# Mutations in a minibinder against a DUF192 domain-containing protein

## The starting design and its site

The starting design is a helical minibinder of 86 residues that lies against loops of a DUF192 domain-containing protein from Pelistega ratti.

Target sequence: MAKTSSIPEAPPHTITLHFPKQILTAEIVNNSTSRAKGLMFRQKLEKNTGMLFVFPDSQRRCFWMKNTFIPLSIAYIDHHHQIIDILDLHPLDETAICSSQPAMFALEVNQGWFDQHHIRVGDTINIPLLSAY

Starting binder sequence: ENLTEPERQRKRVYDVLLVAHLAGDESEELRAEGADAAPLVARVQTTFAAALDAIEEHADALGKDGPIYRRNAKKRRDKVVRLLRQ

Computed backbone of the complex, before any changes:
Amino acid sequence: MAKTSSIPEAPPHTITLHFPKQILTAEIVNNSTSRAKGLMFRQKLEKNTGMLFVFPDSQRRCFWMKNTFIPLSIAYIDHHHQIIDILDLHPLDETAICSSQPAMFALEVNQGWFDQHHIRVGDTINIPLLSAY
Amino acid sequence: ENLTEPERQRKRVYDVLLVAHLAGDESEELRAEGADAAPLVARVQTTFAAALDAIEEHADALGKDGPIYRRNAKKRRDKVVRLLRQ
Repeated sequence: MAKTSSIPEAPPHTITLHFPKQILTAEIVNNSTSRAKGLMFRQKLEKNTGMLFVFPDSQRRCFWMKNTFIPLSIAYIDHHHQIIDILDLHPLDETAICSSQPAMFALEVNQGWFDQHHIRVGDTINIPLLSAY
Repeated sequence: ENLTEPERQRKRVYDVLLVAHLAGDESEELRAEGADAAPLVARVQTTFAAALDAIEEHADALGKDGPIYRRNAKKRRDKVVRLLRQ
């Protein structure tokens, strides 16, 4: 894990994800450095925000909560944009939590957010064209 | 900001946890570069003790997260100390 610079960085790219009854504003992380950092060191995620991890290929993915203080839920999403897993991630727990099948994306949100908005395994997420990111 | 008192208490715990976890990461890096273990162990133990004290002090504000923070901070402390002493 790398310590972030004290110099302000350019605003992260965000995308609006439309779920049937709720909009989520997701920060996009699409390179090895930003994916490895993820939500580390953040105190909170604002209501109805999250982080969308974009991978270059579809493989089994494993996440941990090292240096990550926010209680989170993660959705692993395949290359058809279907949710294949929804799992809770607990603060500072370094146990790897892996997708059950190859995933092209992962979406982290405040813990309980998917359940609150009736989002379930098998649902398709409308993820706009992300190859340009 | 317009934080409630429980939110301010959570922020104080977060700040101390951040210091401890950064100290742990930095100590592992310095140890891998050849630094002596003893002062690094002392730093890690001191910063994590402060974090654990803060978790205990503000247990009500942390609610169900308190035991999770406590357990995982202890695990991290112990792992880092073990690695520093190898």

All structures and binding outcomes here are computed, and none has been tested by experiment.

Helix 1 of the binder supplies a mostly nonpolar face. Its Y14 rests on target Q43 and F69, L17 on F69 and L92, L18 on F41 and F69, H21 on L92, and L22 on F41, while D25 hydrogen-bonds to target N67.

Helix 3 is more polar. Binder Y69 hydrogen-bonds to the backbone of target F69 and leans on P91, and binder N72 bonds to the backbone of P91 while touching L92 and D93. Binder R76 and K79 form salt bridges with target E94, although R76 also lies near the like charge of target K66.

## R76K

With R76K in helix 3, the binder is predicted to bind much more weakly. Lysine keeps the salt bridge to target E94 and is no longer close to K66, and binder K75 gains a hydrogen bond to target T95. However, binder K79 loses E94, L22 leaves target F41, and D25 gives up target N67 and approaches the negative E94. Arginine's longer, branched end may help hold both helices in position.

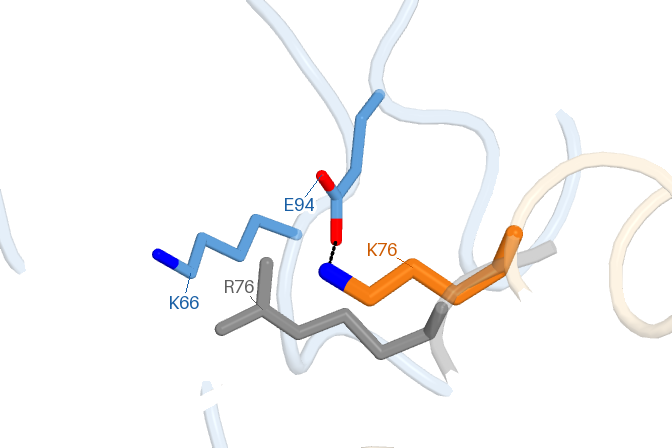
R76K beside target K66 and E94, with the old side chain in gray, the new one in orange and target residues in blue. Only one of the repeated predictions is pictured each time, with dashes for its possible hydrogen bonds; the text goes by what most predictions agree on, which may be fewer bonds.

## D25W

The helix 1 mutation D25W is expected to hurt severely. Aspartate hydrogen-bonds to target N67, whereas the tryptophan variant cannot be placed reliably on the target. A bulky indole probably suits this polar spot poorly.

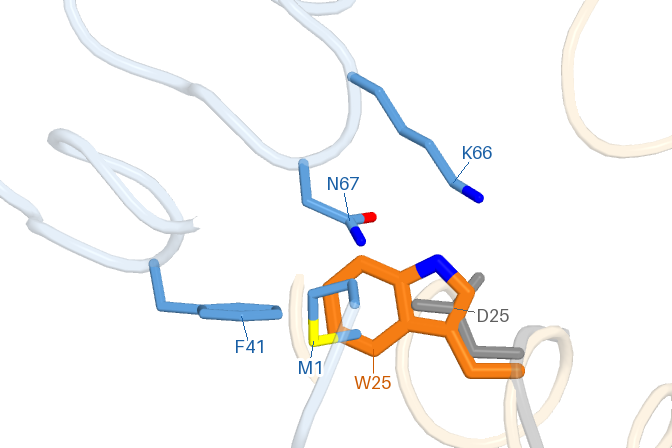
D25W overlaid on the earlier pose, with target M1, F41, K66 and N67.

## Y14L

Y14L makes the modelled interaction far weaker. The binder's tyrosine lies against target Q43 and F69, and with leucine no dependable binding mode emerges. Leucine is hydrophobic too, so the missing feature may be the flat aromatic face.

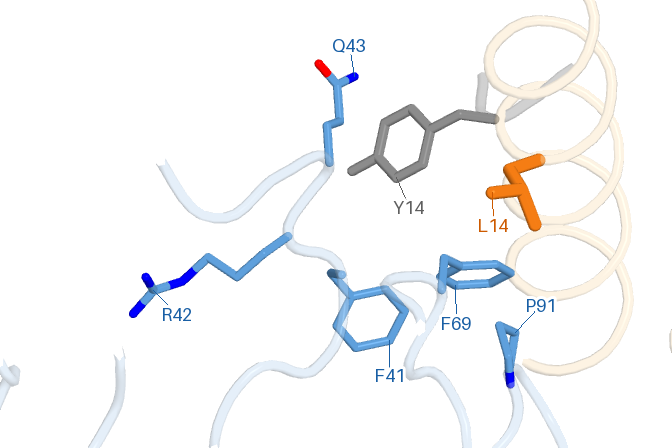
Y14L among target F41, R42, Q43, F69 and P91.

## A73S

A73S, in helix 3, is predicted to weaken binding greatly. The alanine has no steady contact with the target, yet serine leaves the binder's placement uncertain. Contacts do not explain this, though serine's lower helix propensity could contribute.

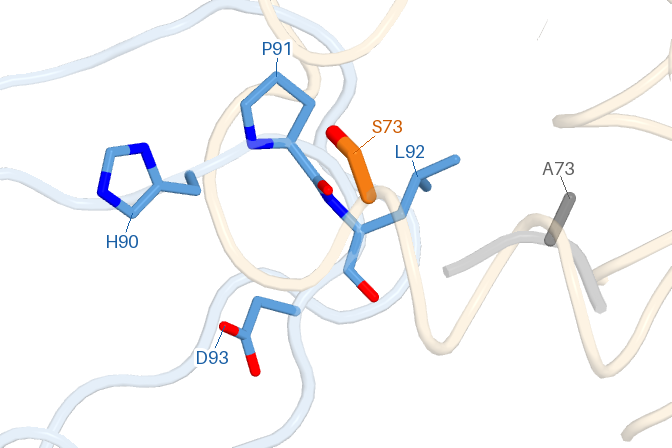
A73S superimposed on the earlier pose, near target H90, P91, L92 and D93.

## K11N, L17M and L22F

Together, K11N, L17M and L22F are expected to do considerable harm. In helix 1, K11 only grazes target Q43, but L17 sits on target F69 and L92, and L22 on F41. The variant has no trustworthy pose. Reshaping the nonpolar face may be responsible, but no single mutation can be blamed.

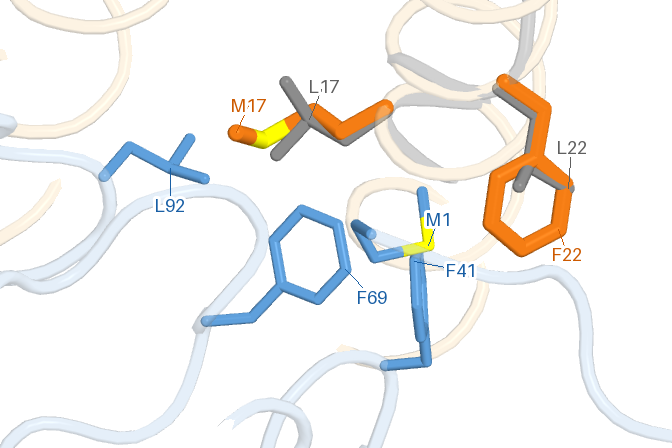
L22F and L17M overlaid on the earlier pose, with target M1, F41, F69 and L92.

## H21Y

The modelled interaction gets stronger with H21Y. Histidine touches only target L92, while tyrosine also reaches F69, and in helix 3 binder I68 now meets target H90. The larger, less polar ring plausibly covers this hydrophobic patch better. This variant becomes the best design so far, and Y21 is carried forward.

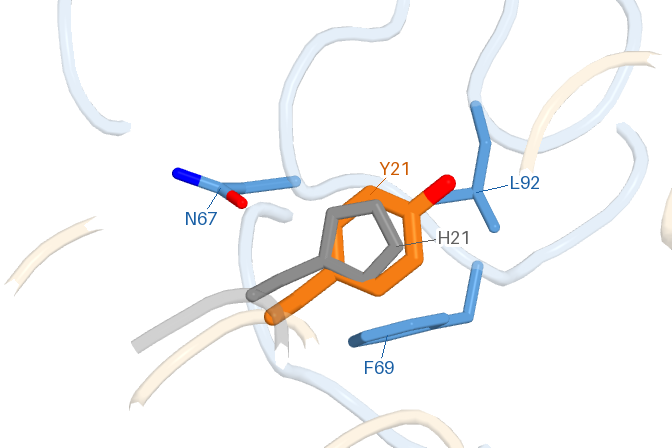
H21Y with target N67, F69 and L92.

## L22R

Added to that design, L22R is predicted to bind far more weakly. Arginine rests on target F41 as leucine does. Binder D15 gains a hydrogen bond to target Q43 and Y21 touches N67, but binder Y14 loses its bond to the backbone of target F41 and its contact with R42. Helix 1 seems to settle differently, though these exchanges do not clearly account for the penalty.

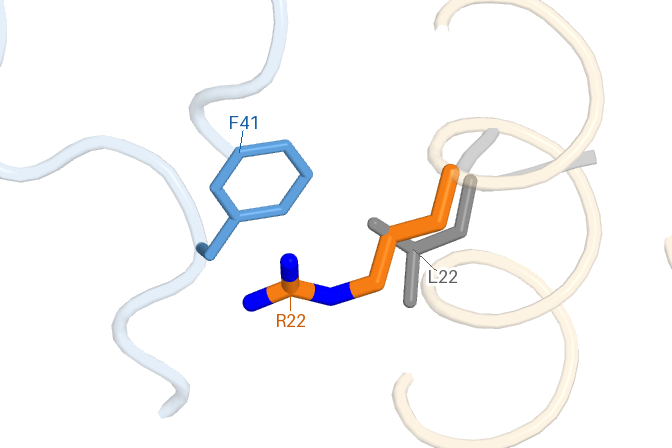
L22R against target F41.

## Y14F, D25E and R76G

Combining Y14F, D25E and R76G makes the modelled interaction much weaker. In the best design so far, Y14 bonds to the backbone of target F41 and touches R42, Q43 and F69, while D25 bonds to target N67 and R76 pairs with E94. The variant finds no reliable placement. Glycine cannot form a salt bridge and tends to destabilize helices, making it a plausible but unproven cause.

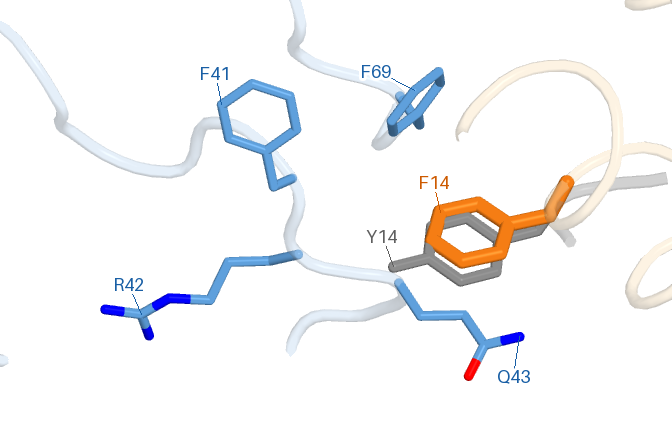
Y14F with target F41, R42, Q43 and F69.

## Y14I, R76L and K79R

Y14I, R76L and K79R are jointly expected to hurt a great deal. They remove the ring beside target F69 and alter both of the binder's partners for target E94, leaving the pose undetermined. Losing the aromatic face or the charge at 76 could each matter, and the effect of K79R cannot be separated.

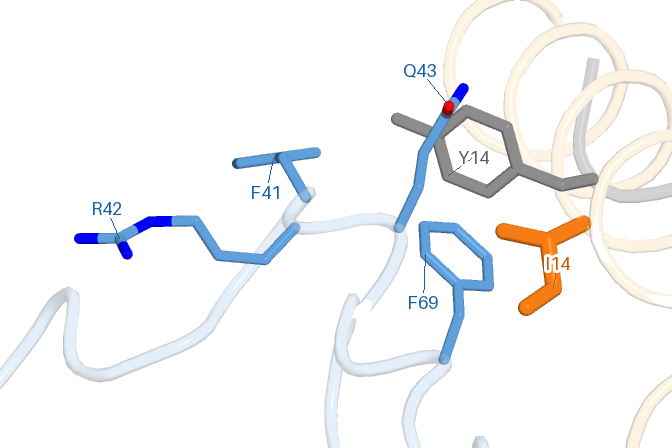
Y14I surrounded by target F41, R42, Q43 and F69.

## Y14F

With Y14F alone, the binder is predicted to bind more tightly. Phenylalanine lacks the hydroxyl for bonding to the backbone of target F41, but it lies against that residue and keeps R42, Q43 and F69. The ring thus appears to matter more than the hydroxyl, and the earlier loss with Y14F probably involved D25E or R76G. The best design so far now carries F14 and Y21.

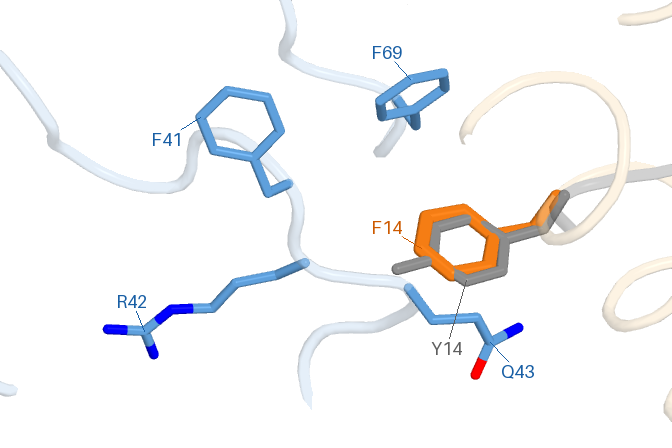
Y14F beside target F41, R42, Q43 and F69.

## F14L

F14L is expected to hurt badly. Phenylalanine spans target F41, R42, Q43 and F69, while leucine again yields no credible pose. Seen in both backgrounds, this suggests that binder position 14 needs an aromatic ring.

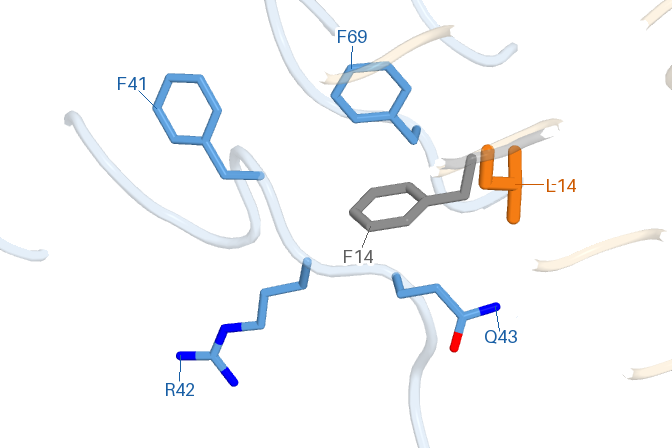
F14L superimposed on the earlier pose, with target F41, R42, Q43 and F69.

## Y69L

The modelled interaction weakens sharply with Y69L in helix 3. Leucine keeps tyrosine's contacts with target P91 and L92 but cannot hydrogen-bond to the backbone of target F69. In helix 1, F14 leaves target F41 and R42, Y21 leaves target F69, and D15 gains a bond to Q43. Unlike the hydroxyl at binder position 14, this one may be an important anchor.

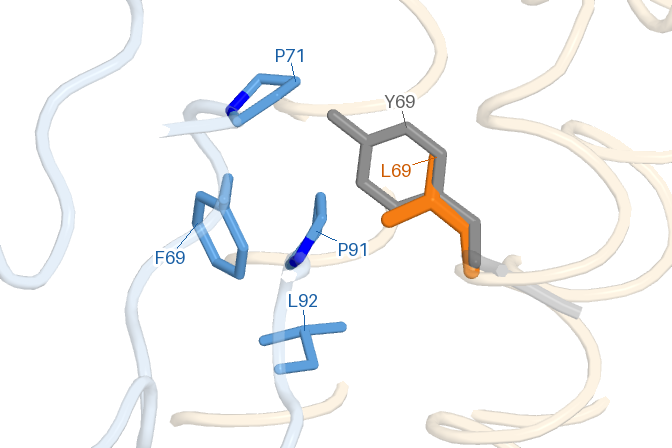
Y69L with target F69, P71, P91 and L92.

## I68M

I68M is predicted to make binding much weaker. The binder's isoleucine in helix 3 rests on target H90, and with methionine the complex has no well-defined arrangement. A compact, branched side chain may fit here better than a long, flexible one.

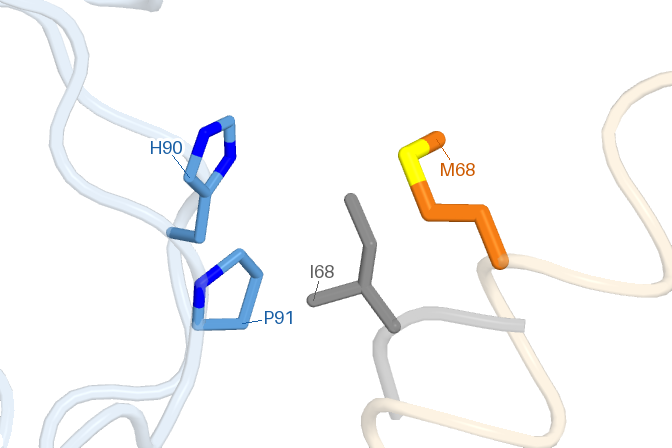
I68M overlaid on the earlier pose, near target H90 and P91.

## D65Q

D65Q, also in helix 3, is expected to hurt substantially. Glutamine touches target P71 just as aspartate does, while binder K64 loses a hydrogen bond to target Q111. The new side chain gains nothing to offset that loss, though the contacts say little about why the penalty is so large.

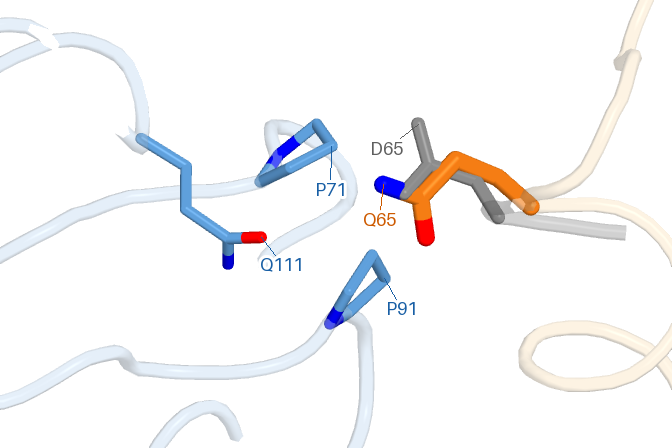
D65Q beside target P71, P91 and Q111.

## Y69I

With Y69I, the modelled interaction is far weaker. Isoleucine retains only target P91, losing L92 and the bond to the backbone of target F69, and helix 1 changes its contacts as it does with Y69L. Both aliphatic replacements point to a need for tyrosine, although neither separates its ring from its hydroxyl.

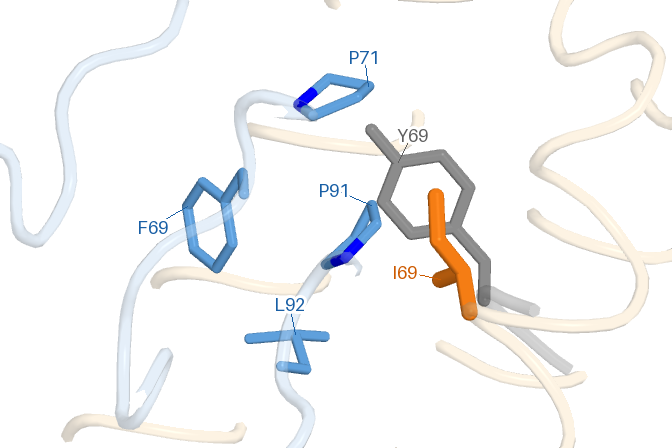
Y69I among target F69, P71, P91 and L92.

## I68D

The I68D variant is predicted to bind much more weakly. The isoleucine contact with target H90 gives way to an unresolved pose. Aspartate could in principle pair with histidine, but this result and I68M suggest that the spot prefers isoleucine's nonpolar shape.

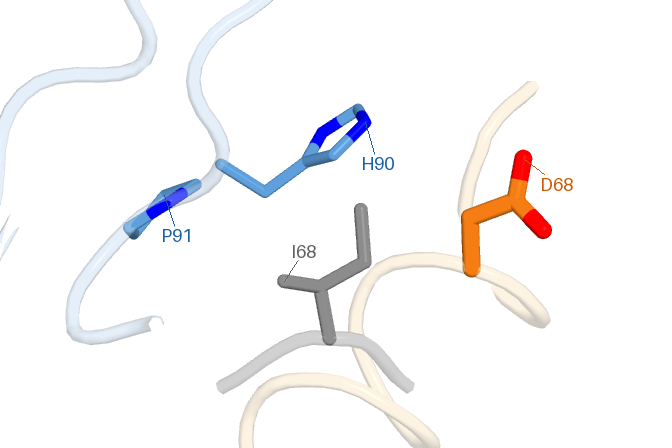
I68D superimposed on the earlier pose, with target H90 and P91.

## L18Y

L18Y in helix 1 is expected to hurt considerably. In the best design so far leucine touches only target F69, and tyrosine adds F41. Meanwhile binder F14 loses target F41 and R42, Y21 loses target F69, and D15 bonds to Q43. Another large ring may crowd its aromatic neighbours, but the contacts alone do not establish this.

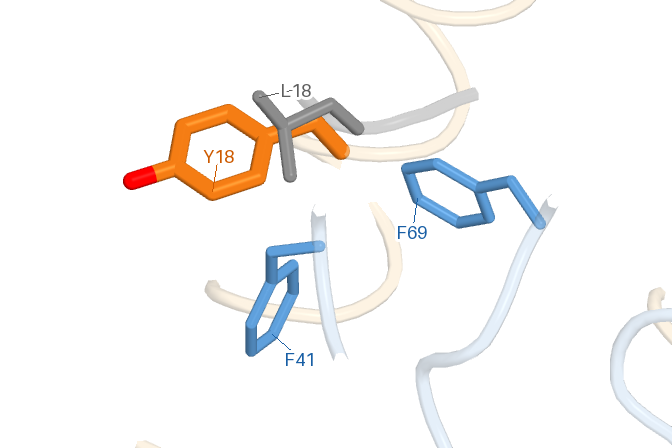
L18Y against target F41 and F69.

## L18E, L22R and D65Y

When L18E, L22R and D65Y are made together, the binder is predicted to bind more tightly, and all are kept. E18 adds target F41 to leucine's contact with F69, and R22 stays on F41. Y65 extends beyond aspartate's contact with target P71 to cover P91 and Q111, and hydrogen-bonds to Q111. Elsewhere, binder D25 gains a salt bridge with target K66, D15 bonds to Q43, and binder Y69 comes to rest on target F69.

Binder F14 again loses target F41 and R42, and Y21 loses target F69, so those losses alone cannot explain the earlier penalties. Tyrosine's wider reach at 65 is an appealing explanation for the gain. E18 might also balance the charge of R22, one helical turn away, which was unfavorable alone. No variant isolates either effect.

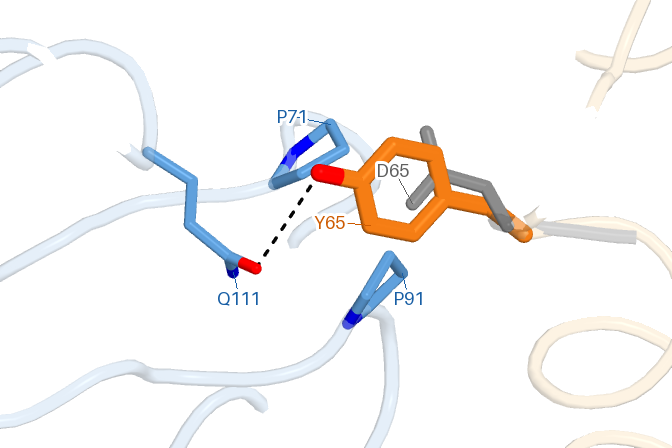
D65Y with target P71, P91 and Q111.

## The resulting design

The best design overall carries Y14F, L18E, H21Y, L22R and D65Y. It is predicted to bind far more tightly than the starting design, and its interface is modelled with confidence.

Final binder sequence: ENLTEPERQRKRVFDVLEVAYRAGDESEELRAEGADAAPLVARVQTTFAAALDAIEEHADALGKYGPIYRRNAKKRRDKVVRLLRQ

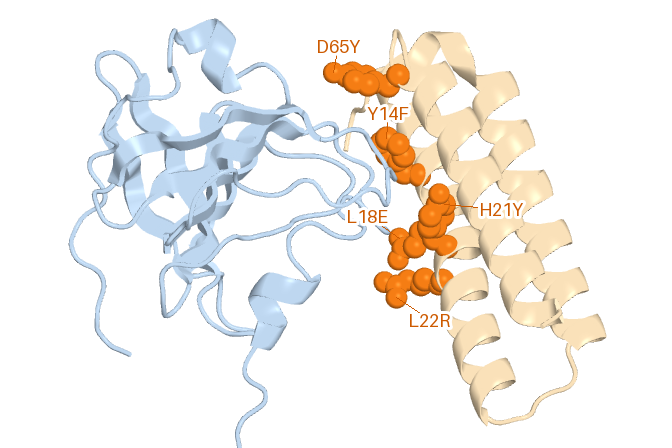
The whole final complex, with the target in pale blue, the binder in pale orange and side chains that differ from the start as orange spheres.

## What the target wants from a binder

On helix 1, the predictions favor covering target F41, F69 and L92 with an aromatic residue at binder position 14, preferably phenylalanine, tyrosine at 21, and the retained leucine at 17. Aspartate at 25 suits target K66 and N67. Glutamate at 18 and arginine at 22 are supported only as a set with tyrosine at 65.

On helix 3, they favor tyrosine at 69 for the backbone of target F69, isoleucine at 68 against target H90, and alanine at 73. Tyrosine at 65, within that set, covers target P71, P91 and Q111. Binder N72, never varied, bonds to the backbone of target P91, while arginine at 76 and lysine at 79 pair with target E94.

The predictions argue against aliphatic replacements at binder positions 14 and 69, tyrosine at 18, tryptophan at 25, glutamine at 65, methionine or aspartate at 68, and arginine at 22 on its own. Even changes as mild as A73S and R76K are expected to be costly.